The target was a lysozyme inhibitor LprI N-terminal domain-containing protein from Hyphomicrobiales.

Target sequence: MMPRRAILTMVTAIALASASGAAWAGDYAPLNCHKASSPAEKTICSSYPLGQSEARMATLFSVATSLVAMGQRGDIQDAQRNWLASRDACGKDIGCLDAAYQRRIGALNNVIANIASHGPY

Starting minibinder: MTKEEMKKLLEEADRRLKIMEAEDLSDEEMRKKLNVAHDMNAELLKALGPASDEYLERFAALYADDPNGFLAAQQNLVEIIRKFIKHYN

Predicted complex (target, then binder):
């Protein structure tokens, strides 16, 4: 009962409220495959390696945004929105999608490494 | 929590996740075991930084219907936490 309601409420409500350039992705990560609508999203949801990359990226994004100050959090979120538009522009091209995830995972790993070494936390 | 306590808890979470990866588990049993590993990682994140209970609940809820995604997420979180513990000196 609770997991189904909580999951649906979080994903659906945020996606509709967003005016960002990230194609109405809402929370910015992870992708909700029950609501996948674009060709890129559907391709990611049907590909095990891309799904693993999405889980890795979403984890890094969630940790990074939870550990930084409000202004830095906004920068990470803006970069995520811009990257989502870039990823969705790949369409069904698996190579393009994989490269997009590798780039974003790399960028988020750099943010995490900087936080871990100097830590505003 | 001390750095040594954090290292021990992280090692236990990592060990549990590796065992799960090798087992042929039903989705229900996998979810039960993943929730235990998540609780260990969540405790570490709260000790290391400003992770809230609300954030941790949202994180787990995002994988409610995706146990393979949740496993991958917990494995990645172990690696992230390892980096934080190393620099905690």

Every structure and binding outcome here came from computation, and none was measured.

The first variant was P50M/Y55N/F84Y. The binder's loop residue Pro50 rested on target Leu67, Tyr55 in helix 3 on target Ser62 and Ser66, and Phe84 in helix 4 on target Leu67, Ile115, Ala116 and Tyr121. The substitutions were predicted to render the binder less potent than the start. No reliable binding arrangement emerged. A hydroxyl at 84 or a missing ring at 55 could have spoiled the packing, but their effects could not be separated.

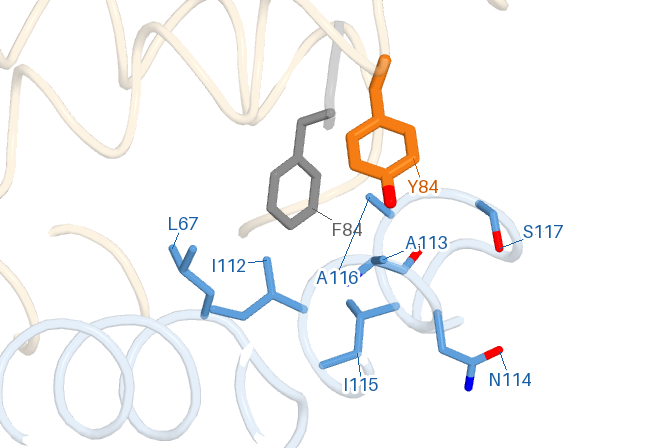
F84Y, with the old side chain gray, the new one orange, and target residues including Leu67, Ile115 and Ala116 blue. Dashes in these pictures mark polar contacts in a single prediction; only those that persist from model to model count as bonds in the text.

Next, F84I alone replaced the ring lying against that largely hydrophobic patch. With this substitution engineered in, the target was expected to find the binder a looser partner than the start. The complex was uncertain, though a smaller, branched side chain plausibly covered less of the patch.

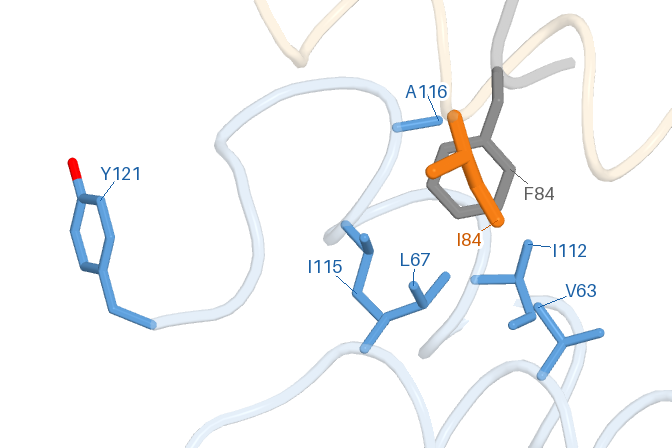
F84I beside target Val63, Leu67, Ile115 and Tyr121.

D65L changed a binder loop aspartate that grazed target His34. The variant's predicted grip loosened relative to the start. Its placement was unreliable, and so faint an original contact did not explain the loss.

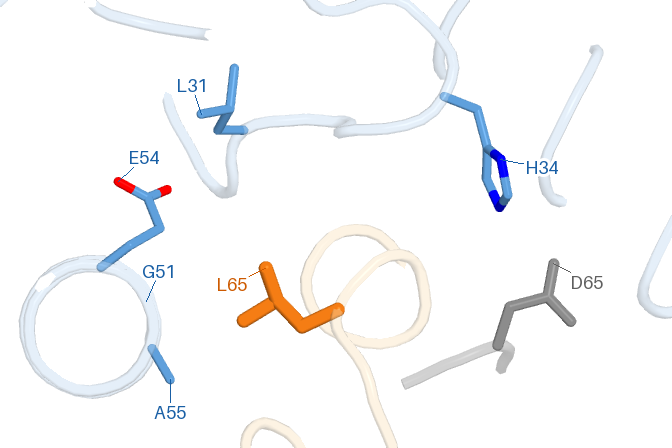
D65L, laid onto the earlier pose, near target His34 and Glu54.

In M30K/R58E/Y63F, binder Met30 in helix 2 and Arg58 in helix 3 had no lasting target contact, while Tyr63, also in helix 3, brushed target Pro30, Ala55, Ala58 and Thr59. I'd call this a predicted loser against the start. Without a dependable complex, I could not blame any one substitution.

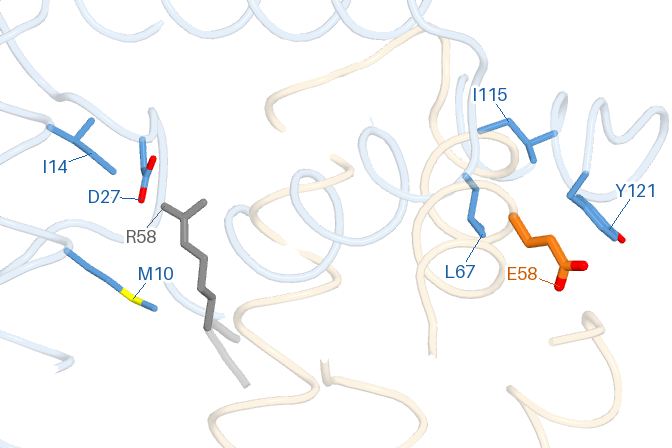
R58E, laid onto the earlier pose, with target residues including Met10, Ile14 and Asp27.

F84V returned to the binder's ring against target Leu67, Ile115, Ala116 and Tyr121. Under this substitution, modelled binding was worse than the start's. The new contacts were uncertain, but valine, like isoleucine, probably lacked the reach and flat face to span those residues.

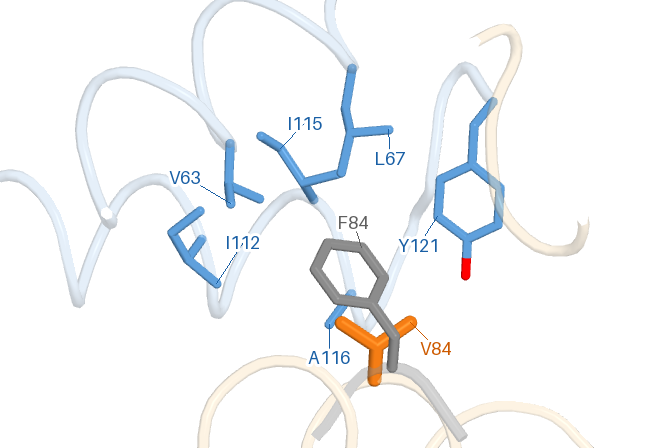
F84V, laid onto the earlier pose, beside target Leu67, Ile115 and Tyr121.

L48E put a charge in binder helix 2, where leucine had skimmed target Tyr121. The binder with L48E was a weaker predicted hit, so the start remained the best design so far. It found no convincing position on the target. A carboxylate may have been costly to place at the edge of a hydrophobic patch.

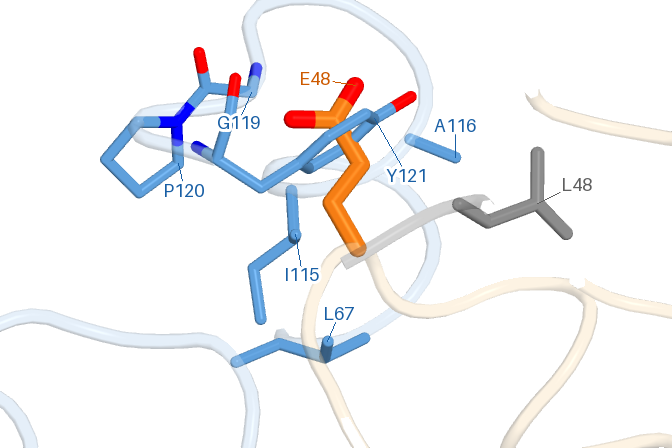
L48E, laid onto the earlier pose, near target Leu67, Pro120 and Tyr121.

N76T replaced an asparagine in binder helix 4 that lay against target Arg56 and Thr59 and hydrogen-bonded to the backbone of Arg56. It was predicted to render the binder far more potent than the start, and this became the best design so far. Thr76 gave up that hydrogen bond, kept both neighbours and added target Leu60. The pose shifted: binder Tyr55 gained a hydrogen bond to target Ser62, binder Glu79 a salt bridge to target Arg56, and binder Ile80 a contact with target Ile112. Threonine's compact shape and methyl group probably let the helix seat better.

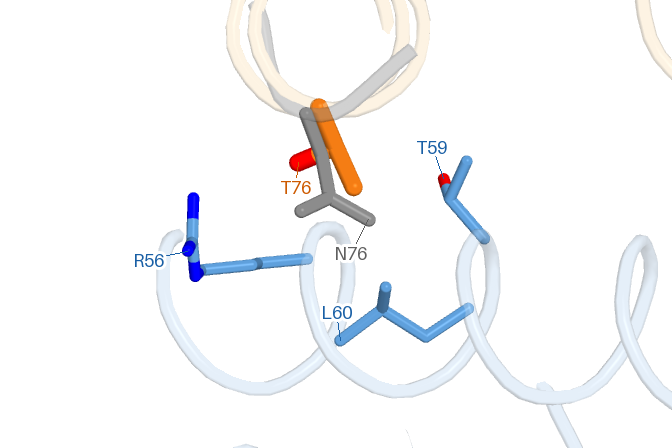
N76T with target Arg56, Thr59 and Leu60, the old binder laid onto the new pose.

With Thr76 carried forward, M20I altered a residue in binder helix 1 that had no regular target partner. With isoleucine built in, the target was expected to find the binder an essentially unchanged partner, and the substitution was not kept. Ile20 also stayed off the interface, which likely explained the result, although binder Tyr55 lost a hydrogen bond to the backbone of target Val63.

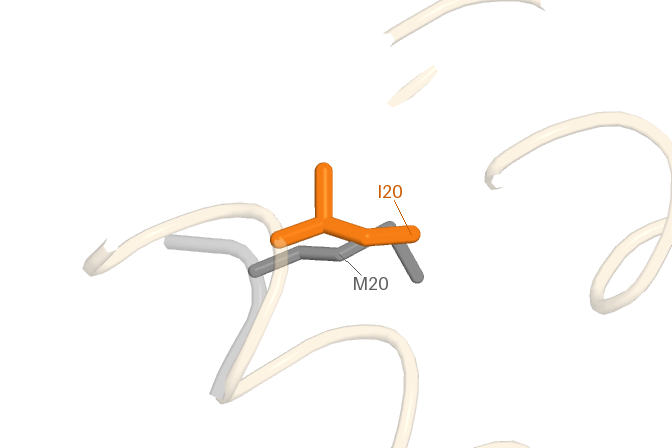
M20I, with no target residue close enough to be drawn.

E79K reversed the charge on the helix 4 residue that formed the salt bridge with target Arg56. The predicted grip neither tightened nor loosened appreciably, and Glu79 stayed. Lys79 made no persistent target contact. The bridge apparently contributed little, as often happens when water competes for both charges.

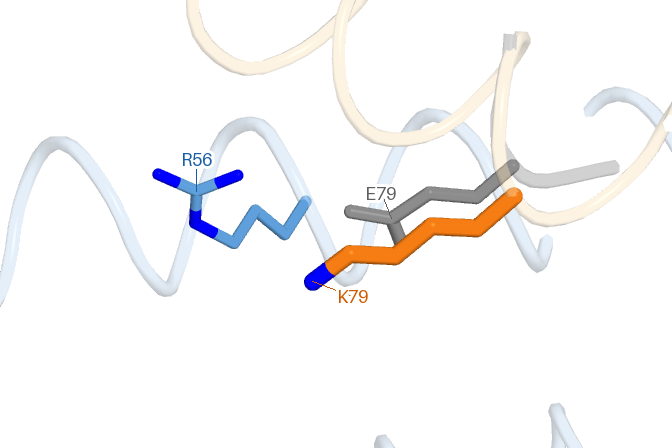
E79K beside target Arg56.

In E23A/Y55S/P67V, binder Glu23 in a loop and Pro67 in helix 4 had no stable target contacts. Tyr55 lay against target Ser62 and Ser66, hydrogen-bonding to Ser62 and the backbone of Val63. I'd call this a heavy loser in predicted binding against the best design so far. Ser55 only grazed target Ser66, and the other two stayed off the interface. The pose moved, bringing binder Tyr63 onto target Ala55 and breaking the Glu79 salt bridge. Losing tyrosine's reach seemed the likeliest cause, though no variant isolated it.

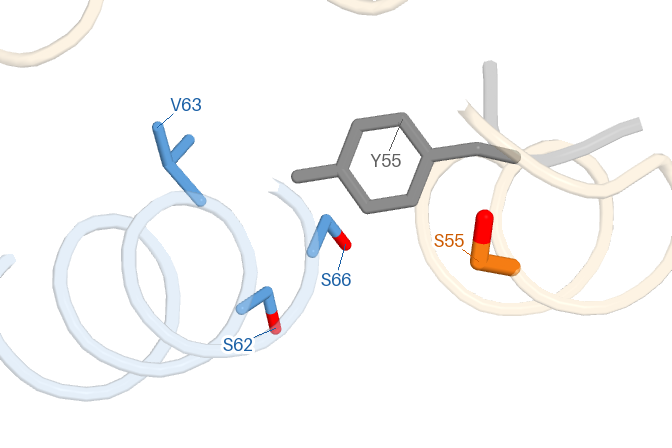
Y55S with target Ser62, Val63 and Ser66.

L45M/P50L/Y63F changed binder Leu45 in helix 2, which had no consistent target contact, Pro50, which rested on target Leu67, and Tyr63, which brushed target Ala55, Ala58 and Thr59. Under these substitutions, computed binding was better, and all three joined Thr76 in the best design so far. Met45 lightly touched target Val63, Leu50 stayed on target Leu67, and Phe63 settled against target Ala55, while binder Tyr55 lost its packing against target Ser62. Improved hydrophobic fit was a plausible reason, but no single substitution could claim the credit.

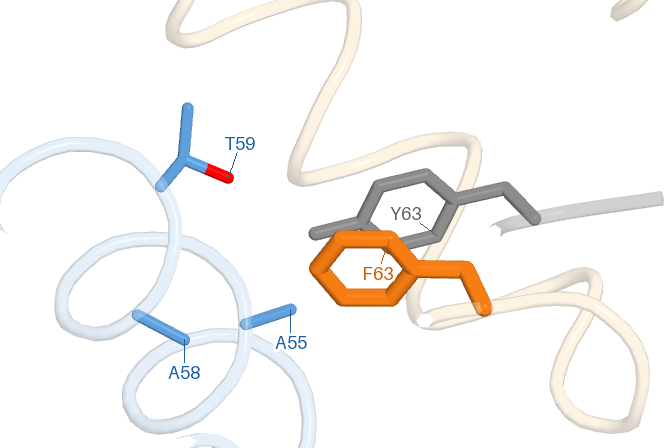
Y63F with target Ala55, Ala58 and Thr59.

F63W enlarged the binder ring resting on target Ala55. The binder with F63W was a predicted hit comparable to the best design so far, and was not retained. Trp63 reached target Pro30 and Ala58 as well as Ala55, and binder Arg58 met target Trp24. The site seemed to have room for a larger ring without rewarding it.

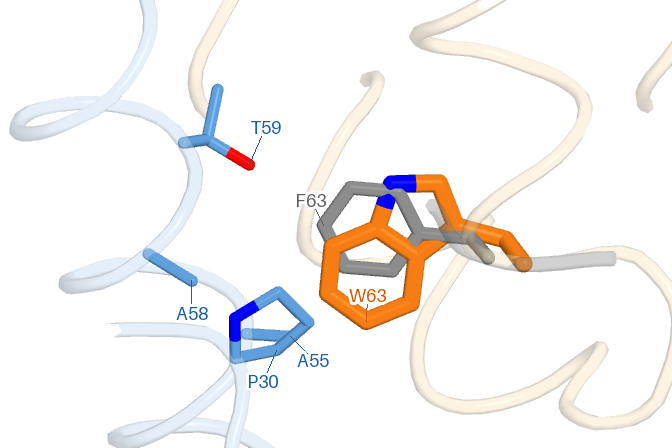
F63W with target Pro30, Ala55, Ala58 and Thr59.

In L50I/L62V/A73L, binder Leu50 had touched target Leu67, Leu62 in helix 3 had rested on target Pro30, and Ala73 in helix 4 had skimmed target Ala55 and Thr59. The combination was predicted to render the binder far less potent than the best design so far. No trustworthy complex remained. Leucine at 73 might have crowded the target helix, or branching near the backbone at 50 and 62 might have disturbed packing.

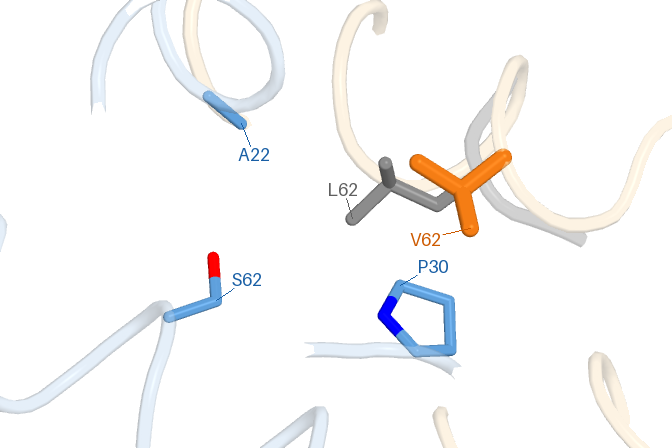
L62V, laid onto the earlier pose, with target Ala22, Pro30 and Ser62.

L48F placed a ring where the binder's leucine grazed target Tyr121. With it engineered in, the target was expected to find the binder much the same partner, so Leu48 stayed. Phe48 pressed against Tyr121, but binder Phe84 lost target Leu67, and the changes may have cancelled. Alongside L48E, this suggested that the position accepted hydrophobic bulk more readily than negative charge.

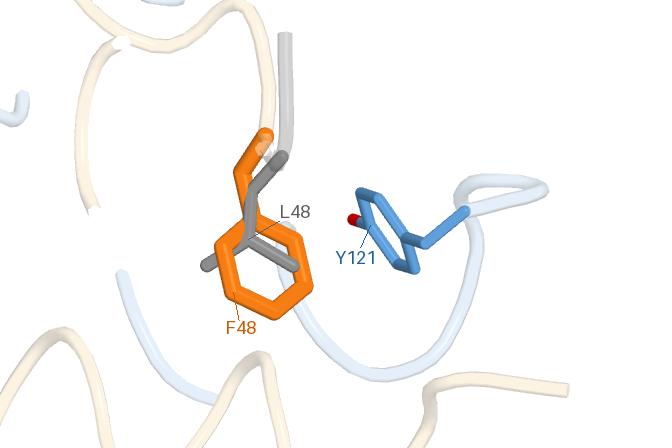
L48F beside target Tyr121.

F63Y restored the hydroxyl to the binder ring on target Ala55. The modelled grip held about level, and Phe63 stayed. Tyr63 made the same contact, so the hydroxyl seemed unimportant here. That pointed to L45M, P50L or both as the source of the earlier joint gain.

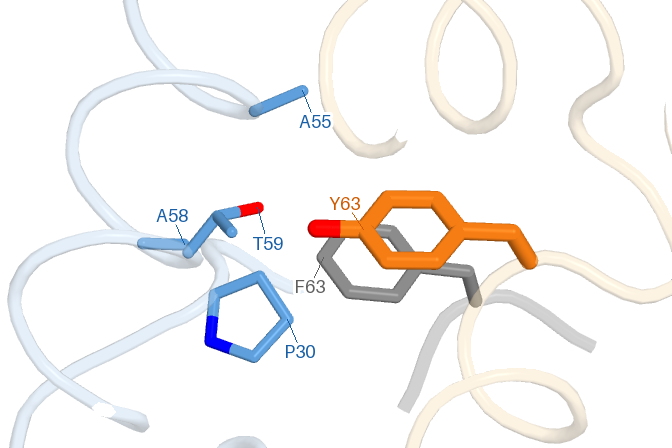
F63Y with target Pro30, Ala55, Ala58 and Thr59.

L48P/L50Q/F84I changed binder residues around one target patch: Leu48 brushed its Tyr121, Leu50 met its Leu67, and Phe84 touched both, plus its Ile115 and Ala116. On the prediction, I'd call this a loser by a wide margin against the best design so far. The binder could not be placed with confidence. Proline may have disturbed helix 2, while polar glutamine and the smaller isoleucine probably reduced hydrophobic coverage.

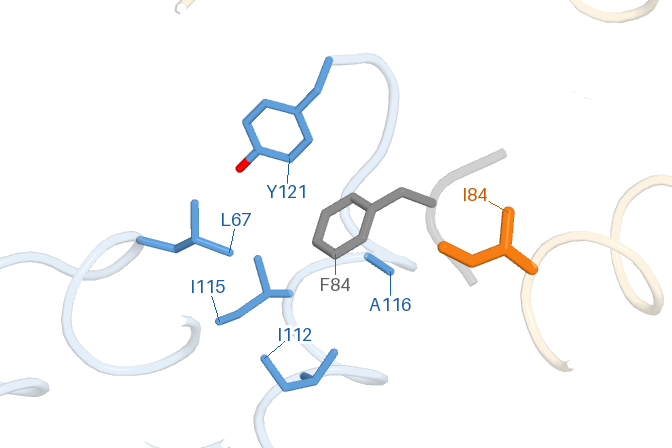
F84I, laid onto the earlier pose, with target Leu67, Ile115, Ala116 and Tyr121.

K83I replaced a lysine in binder helix 4 that leaned on target Ala113. Under K83I, predicted binding was essentially unaffected, and lysine stayed. Ile83 made only glancing contacts with target Ile112, Ala113 and Ala116, and binder Ile80 lost target Ile112. Extra hydrophobicity apparently brought nothing without a closer fit.

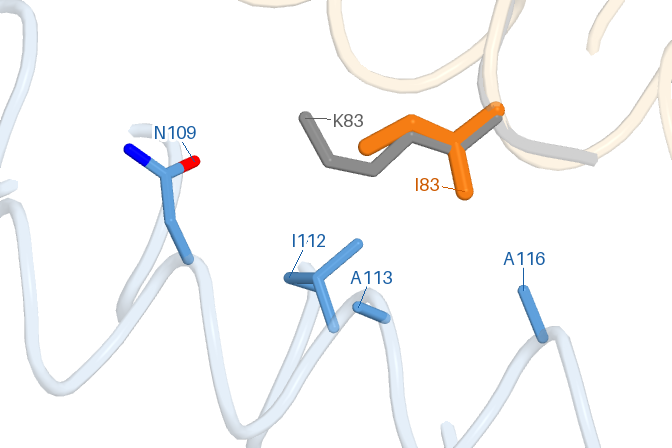
K83I with target Asn109, Ile112, Ala113 and Ala116.

In D65K/I80V/F84I, binder Asp65 had grazed target His34, Ile80 in helix 4 had sat against target Leu60, Val63 and Ile112, and Phe84 had covered target Leu67, Ile115, Ala116 and Tyr121. This binder was a far weaker predicted hit than the best design so far. It took a different pose, with Lys65 meeting target Tyr48 through packing and a backbone hydrogen bond. Val80 lost target Leu60, and Ile84 only skimmed target Val63 and Leu67. Shrinking both hydrophobic side chains probably outweighed the new contact, consistent with F84I alone, though losing Asp65 may also have mattered.

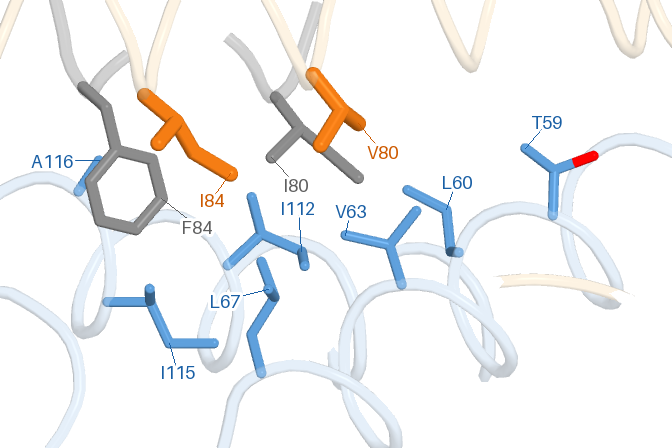
I80V/F84I with target residues including Leu60, Val63, Leu67 and Ile112.

The best design overall carried L45M/P50L/Y63F/N76T. It was predicted to bind far better than the start, with a confidently modelled interface.

Its sequence: MTKEEMKKLLEEADRRLKIMEAEDLSDEEMRKKLNVAHDMNAELMKALGLASDEYLERFAALFADDPNGFLAAQQTLVEIIRKFIKHYN

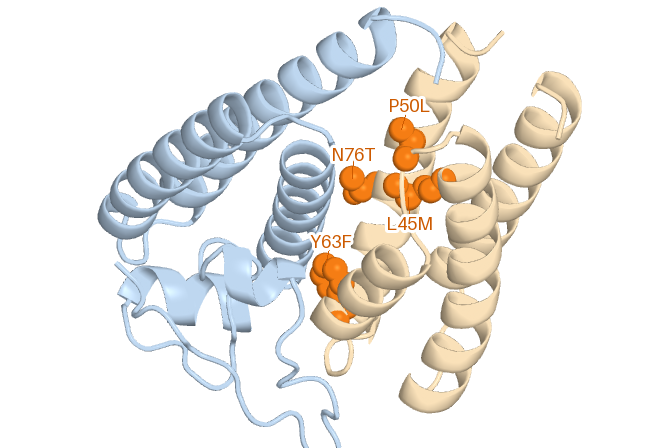
The whole final complex, with the target pale blue, the binder pale orange and side chains that differ from the start as orange spheres.

So what did this target want? The predictions favored binder helices 3 and 4 laid against a mostly helical target surface. In helix 4, they favored compact threonine at 76 against target Arg56, Thr59 and Leu60, the clearest single gain, and phenylalanine at 84 across target Leu67, Ile115, Ala116 and Tyr121. Combined substitutions gave less direct support to isoleucine at 80 against target Leu60, Val63 and Ile112, a hydrogen-bonding tyrosine at 55 beside target Ser62, and the binder's hydrophobic pair Met45 and Leu50.

Binder position 63 accepted all three aromatic residues tried against target Ala55, while the salt bridge from 79 and the lysine at 83 appeared dispensable. The predictions argued against smaller branched residues at binder position 84, glutamate at 48 and leucine at 65. With less certainty, because they came in combinations, they also disfavored shortening 55 or 80, a polar residue at 50, proline at 48 and added bulk at 73.